The binder covers a patch of a DUF5753 domain-containing protein from Dactylosporangium where an arginine-rich helix lies beside a short loop and a largely hydrophobic strand. The binder, an 81-residue miniprotein, meets this surface with its first and third helices.

Target sequence: MRNFYESPELVVTMDHFVILRPAHVQYRLDFLEGVYVLQHPRSGRTRPAQEIRAQYGVHDVRLFHTSDRQTFGQVRRALIRALEWRAHYATSAEA

Starting binder: QNERERAQIIFKILAAFERAQREILSKARASGGGISLSDAKKILKEHFDKYRDEYGDVIPPEELEDILEEILEDLKERYNE

Here is the predicted structure of the unmutated complex.
């Protein structure tokens, strides 16, 4: 079993992006499309918040947000690796 | 429309550089001749020039520099781990 990221708030697995707090929500990686990142400016008084968003079915959903740059980078990189692994696995498994 | 498309391109750039950082750091740690942080930054800056050329008409220059700064800050943090 491979988890690309684990914390009390969030787990990134080979198949799911799992939010644990504030409430348990699972997103299937198969259904994520058009993943993108946003940085929200806060006029120089606080660290800017960053978001990861995607299309999930007909909805534009926020997968993750934080003002902790290091944590944001860790989660972003974990999602990137999970999506790359899934693309590779899907190609290999079906071929 | 243009803003979402730019943000998707930015994610793709960050994805490409996550892989590049892993490769550089793997080489820096595996060999006795390691790569200094300064040399690693230079390699990533040179690689980033391709993205300036490719996306310079789509992404404003100051946003491209912000992306590069984030990439280099990521590298610095990972290098010191």
């Amino acid at each position: 079993m491979r988890n690309f990221y684990e914390s009390p708030e969030l787990v990134v697995t080979m198949d799911h992006f799992v939010i644990l707090r504030p409430a348990h929500v699972q997103y299937r990686l198969d259904f994520l499309e058009g993943v993108y990142v946003l940085q929200h400016p806060r006029s120089g008084r606080t660290r800017p918040a960053q978001e990861i968003r995607a299309q999930y079915g007909v909805h534009d959903v926020r997968l993750f947000h934080t003002s902790d740059r290091q944590t944001f980078g860790q989660v972003r990189r974990a999602l990137i690796r999970a999506l790359e692994w899934r693309a590779h696995y899907a190609t290999s498994a079906e071929a | 429309q243009n803003e979402r498309e730019r943000a998707q391109i930015i994610f793709k750039i960050l994805a490409a550089f996550e892989r590049a950082q892993r490769e550089i750091l793997s080489k820096a740690r595996a060999s006795g001749g390691g790569i200094s942080l300064s040399d690693a930054k230079k390699i990533l800056k040179e690689h980033f020039d391709k993205y300036r050329d490719e996306y310079g008409d789509v992404i404003p220059p100051e946003e491209l520099e912000d992306i590069l700064e984030e990439i280099l800050e990521d590298l610095k943090e990972r290098y010191n781990e």

Nothing here is measured in a lab: every structure and outcome is a computed prediction. Each round mutates the template, the best design so far, and is compared with it.

Round 1 makes F11->Y and A15->I in the binder's first helix, where F11 rests on target V35 and I80, and A15 on target I80. The variant ranks lower. Y11 adds target Y36 and V37 to its neighbours and I15 stays on I80, so lost contacts do not explain the result. The hydroxyl or the branched side chain may fit this hydrophobic patch poorly.

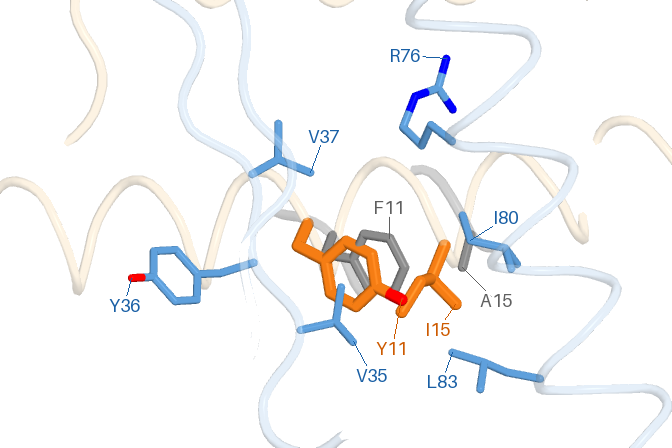
F11->Y and A15->I near target V35, Y36, V37 and I80, with old side chains gray, new ones orange and target residues blue. In every panel, a dashed line is a polar contact in that particular model; the discussion ignores those that don't recur across predictions.

Round 2 tries R4->V, replacing an arginine that only grazes target Y36, Q55 and D60. Predicted binding is improved, and this becomes the template. V4 packs against Y36, and a compact hydrophobic group probably suits that ring better than a long, flexible, charged one.

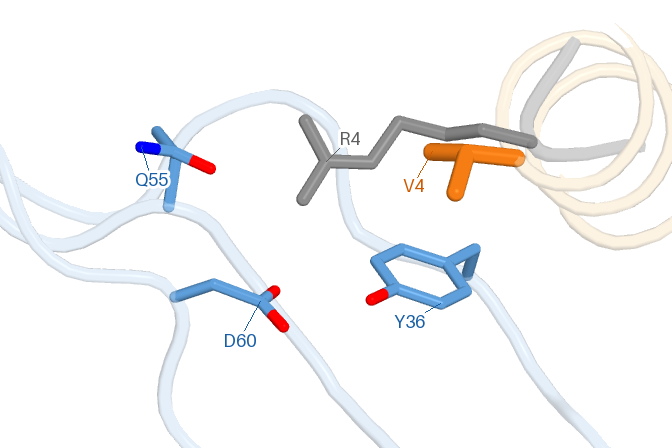
R4->V with target Y36, Q55 and D60.

Round 3 pairs R22->L with E73->W. Binder R22 forms a salt bridge with target E84 while lying against the like-charged target R81, and binder E73, in the third helix, brushes target R69. The modelled interaction gets much weaker. L22 has no lasting contact, while W73 lies on target R69 and Q70. Losing the bridge to E84 may be costly, as may removing an acid near R69.

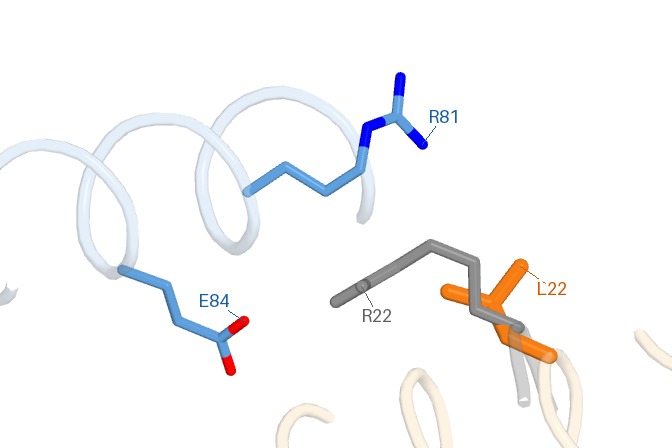
R22->L with target R81 and E84.

Round 4 combines Q8->S and E73->R. Binder Q8 hydrogen-bonds to the backbone of target G34 and packs against G34 and Y36, while binder E73 skims target R69. This design ranks far worse and cannot be placed reliably on the target. Serine may be too short to cover the loop, and arginine would bring positive charge toward R69.

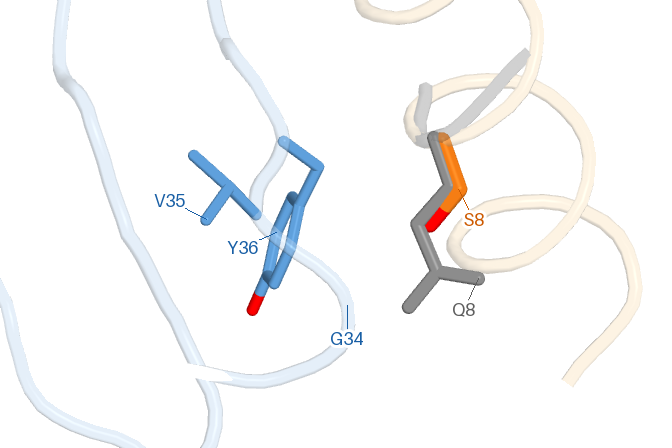
Q8->S with target G34, V35 and Y36.

In round 5, A15->H changes the binder alanine on target I80, and D74->Y removes an aspartate that forms salt bridges with target R76 and R77. Predicted binding is sharply reduced, with no trustworthy pose. Tyrosine cannot balance those charges, and histidine may crowd I80, so either could be responsible.

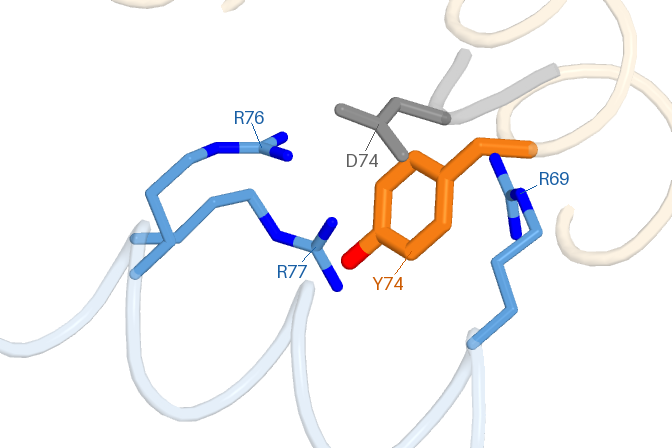
D74->Y laid onto the template's pose, with target R69, R76 and R77.

Round 6 brings F11->I and E77->N. In this template, binder F11 sits among target V35, Y36, V37, I80 and L83, whereas binder E77 has only glancing contact with target Q70 and R77. The pair ranks much lower, and its placement is uncertain. The more extensive contacts of F11 make it the likelier cause.

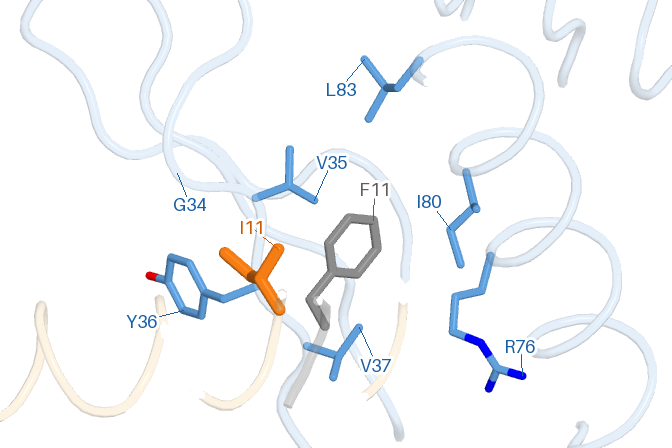
F11->I laid onto the template's pose, with target V35, Y36, V37, I80 and L83.

Round 7 makes F11->I alone, in that same hydrophobic cluster. It is predicted to bind far worse, again without a reliable pose, so this mutation is enough to account for the previous drop. The shorter, branched isoleucine probably cannot span the target's strand and helix as the flat ring does.

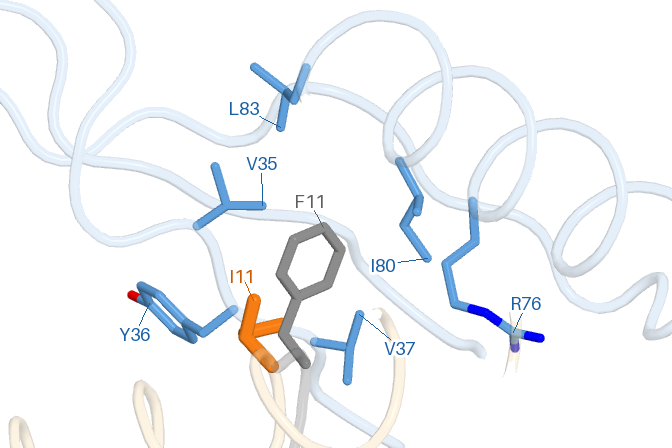
F11->I alone, laid onto the template's pose, with target V35, V37, I80 and L83.

Round 8 introduces A7->F where the binder's alanine touches target Y36, and E73->Q at the fringe of target R69. The modelled interaction gets far weaker, and no convincing pose emerges. There may be no room for a ring so close to the strand, though the lost charge at binder position 73 could also matter.

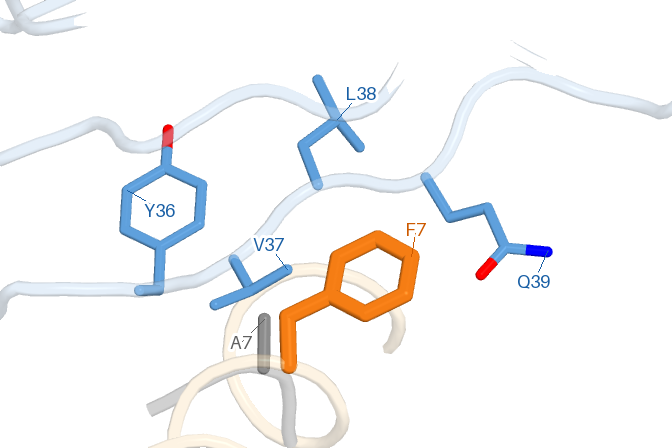
A7->F with target Y36, V37, L38 and Q39.

Round 9 turns binder acids into amides with E70->N and E77->Q. E70 forms salt bridges with target R69 and R76, while E77 just reaches target Q70 and R77. The design ranks far lower and has no dependable placement. Less negative charge facing the target's arginines is a plausible reason, although neither mutation is isolated.

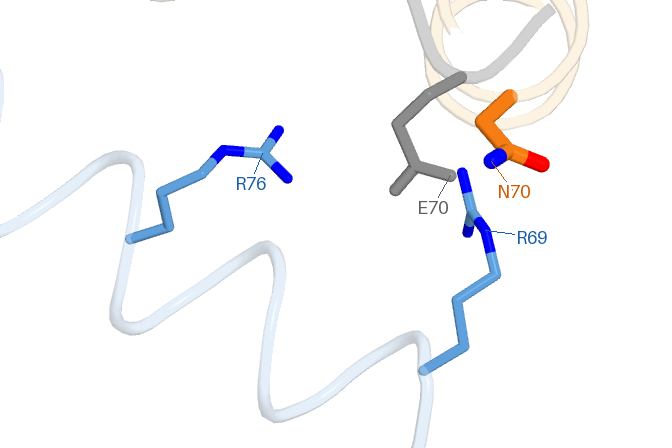
E70->N laid onto the template's pose, with target R69 and R76.

Round 10 tests L14->Q and Q21->D. Binder L14 packs against target R76, and Q21 has no consistent partner. Predicted binding is greatly reduced, leaving the pose unresolved. Glutamine may be a poor substitute for leucine against the arginine's hydrocarbon stem, and aspartate could destabilize the binder's helix.

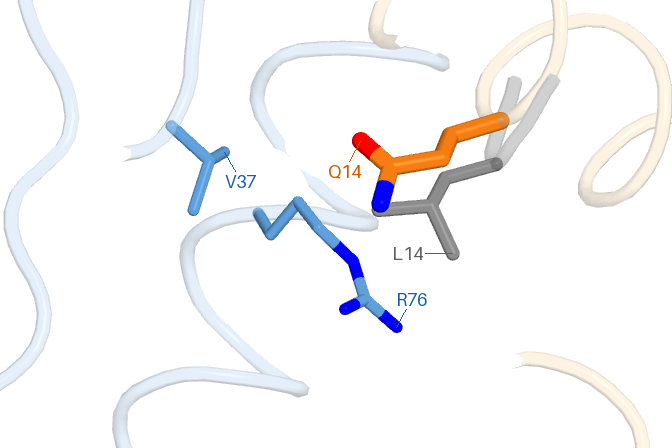
L14->Q with target V37 and R76.

Round 11 shortens binder side chains with A7->G and E73->D, the first touching target Y36 and the second grazing target R69. The variant is predicted to bind better, and both mutations enter the template. G7 makes a backbone-to-backbone hydrogen bond with target V37, and D73 forms a salt bridge with R69. Binder E3 also settles on target L38, and binder E77 hydrogen-bonds to target Q70. Removing the methyl group may let the helix approach the strand, but the gain cannot be assigned to either mutation.

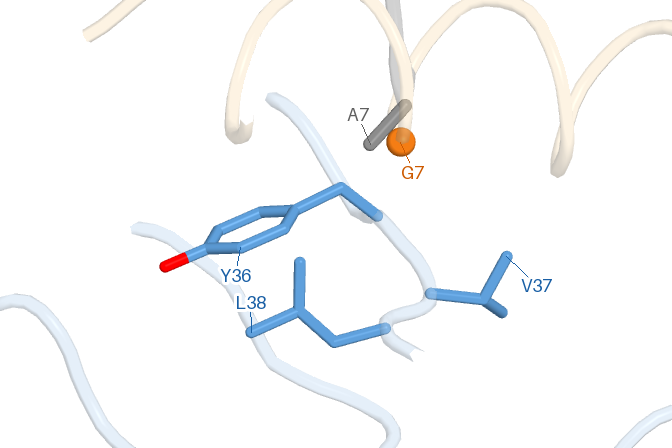
A7->G with target Y36, V37 and L38.

Round 12 makes E18->V and E77->Q. Binder E18 lies on target R77, I80 and R81, near the like-charged E84. Binder E77 now has a hydrogen bond to target Q70 and a salt bridge to target R77. The result ranks much worse. V18 keeps I80 and R81, Q77 holds no stable contact, and the binder shifts, pulling its Q8 off target G34 and its A15 off I80. Removing acids from around target R77 may cause the slide.

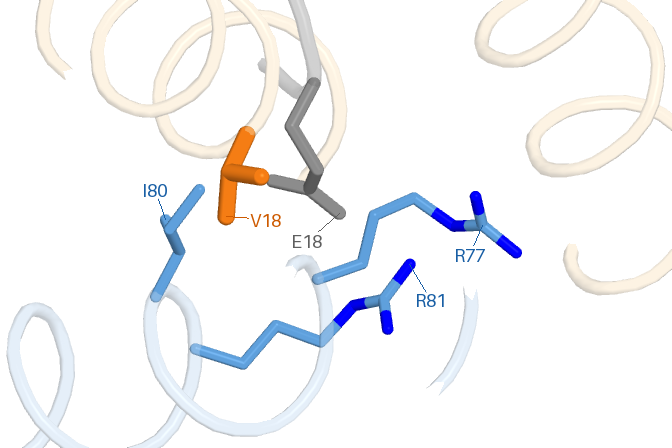
E18->V with target R77, I80 and R81.

Round 13 combines Q8->K and E77->W. Binder Q8 hydrogen-bonds to target G34 and packs on Y36, and binder E77 pairs with target Q70 and R77. The modelled interaction gets stronger, and both mutations are carried forward. K8 loses the hydrogen bond but still covers G34 and Y36, while W77 lies across target R69 and Q70. The broad indole ring may more than repay the lost polar contacts, though lysine's share is unknown.

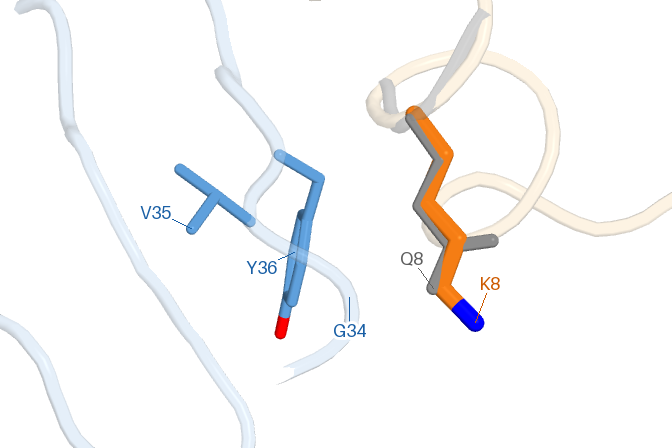
Q8->K with target G34, V35 and Y36.

Round 14 tries L14->F, at the binder leucine against target R76, with D66->Q, at an aspartate that hardly reaches target Q39. The design is predicted to bind much worse. F14 stays on R76 and Q66 finds no steady partner. Binder D74 loses its salt bridge to target R76, and binder D73 and W77 both lose target R69, suggesting that the third helix is disturbed.

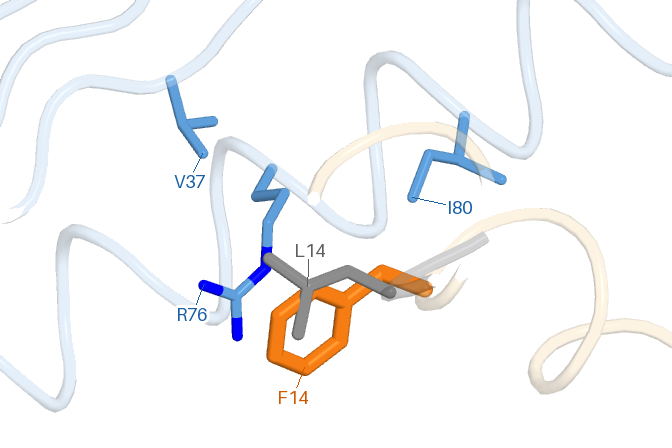
L14->F with target V37, R76 and I80.

Round 15 isolates L14->F, again replacing the leucine on target R76. It ranks lower, though less severely than the pair. F14 keeps that contact and binder F11 gains target L79, but binder E18 leaves target R77 and binder W77 leaves target R69. The larger ring probably nudges the neighbouring contacts out of place.

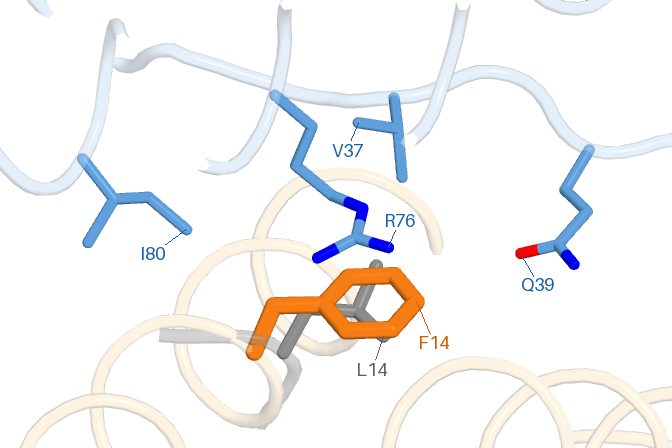
L14->F alone, with target V37, Q39, R76 and I80.

Round 16 joins L14->F, at target R76, to R78->E. Binder R78 packs on target R77, close to the positive charges of both R77 and R81. Predicted binding is heavily reduced. E78 forms salt bridges with those arginines and F14 remains on R76, yet binder D73 and W77 lose target R69. The charge reversal looks favorable locally, but may draw the third helix away from R69.

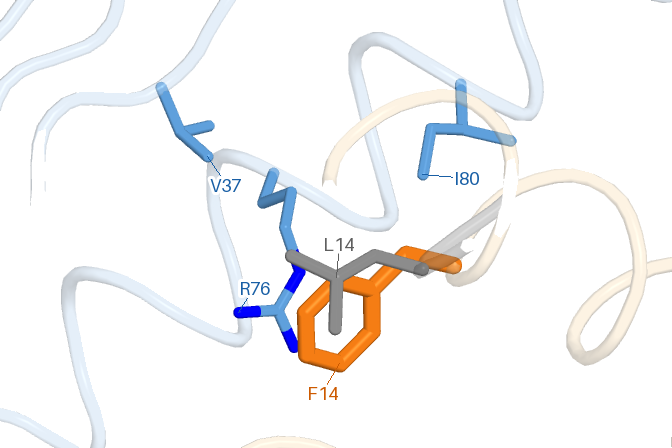
L14->F with target V37, R76 and I80.

Round 17 makes N2->R in the binder's opening loop, which has no persistent target contact at this position. Predicted binding is essentially unchanged, so the template stays. R2 finds no partner either, as expected for a position off the interface.

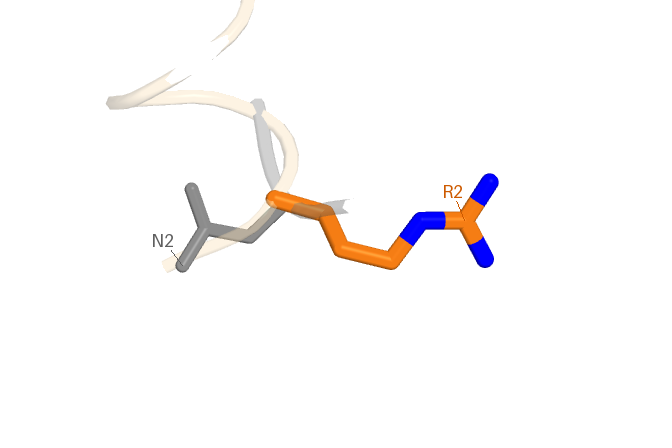
N2->R, with no target residue close enough to be drawn.

Round 18 pairs E3->K with L14->F, changing the binder residues that rest on target L38 and R76, respectively. The variant ranks worse. K3 only brushes L38, F14 stays on R76, and binder E18 and W77 again let go of target R77 and R69. This resembles L14->F alone, so the phenylalanine probably explains most of the loss.

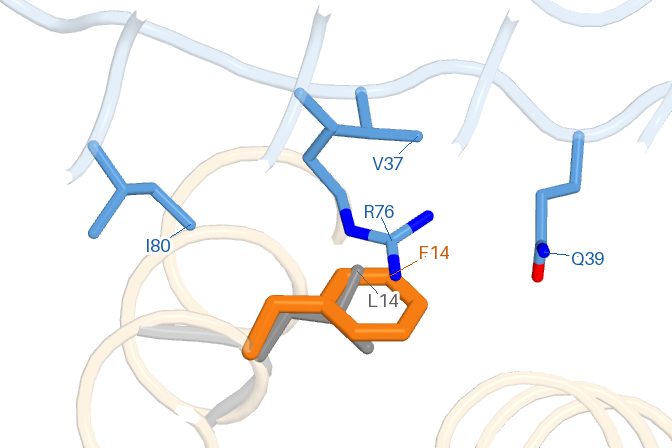
L14->F with target V37, Q39, R76 and I80.

The best design overall comes from round 13 and carries R4->V, A7->G, Q8->K, E73->D and E77->W. It ranks far higher than the start, with a confidently predicted interface.

Final binder: QNEVERGKIIFKILAAFERAQREILSKARASGGGISLSDAKKILKEHFDKYRDEYGDVIPPEELEDILEEILDDLKWRYNE

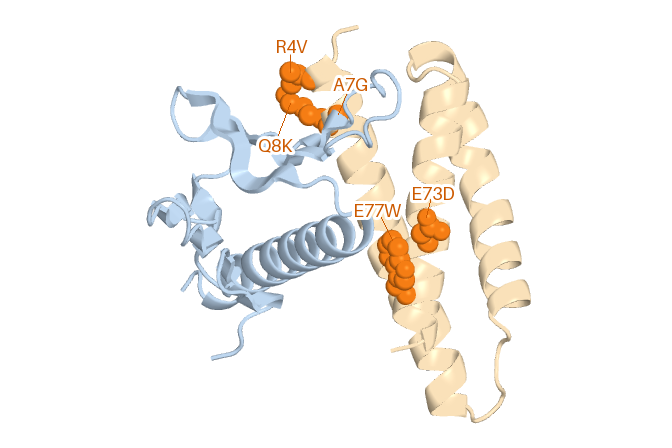
The final complex, with the target pale blue, the binder pale orange and side chains that differ from the start as orange spheres.

Against this target, the predictions favor a first helix that fits closely along the strand and the hydrophobic patch beside it. The clearest preferences are binder F11 on target V35, I80 and L83, a compact hydrophobic V4 on target Y36, and L14 on target R76. Support for the tiny binder G7 against target V37, the long K8 over target G34 and Y36, and the small A15 on target I80 comes only from paired mutations.

Paired mutations also suggest keeping acids at binder positions 18, 70, 73 and 74 to face target R69, R76, R77 and R81. They favor tryptophan at binder position 77 over target R69 and Q70, and arginine at 22, which joins binder R19 in pairing with target E84. The predictions argue against isoleucine at binder position 11 and phenylalanine at 14, and more tentatively against bulk at 7 or 15 and neutralizing those acids. Extra salt bridges are no guarantee: the variant with binder E78 gains them, loses contact with target R69 and ranks far lower.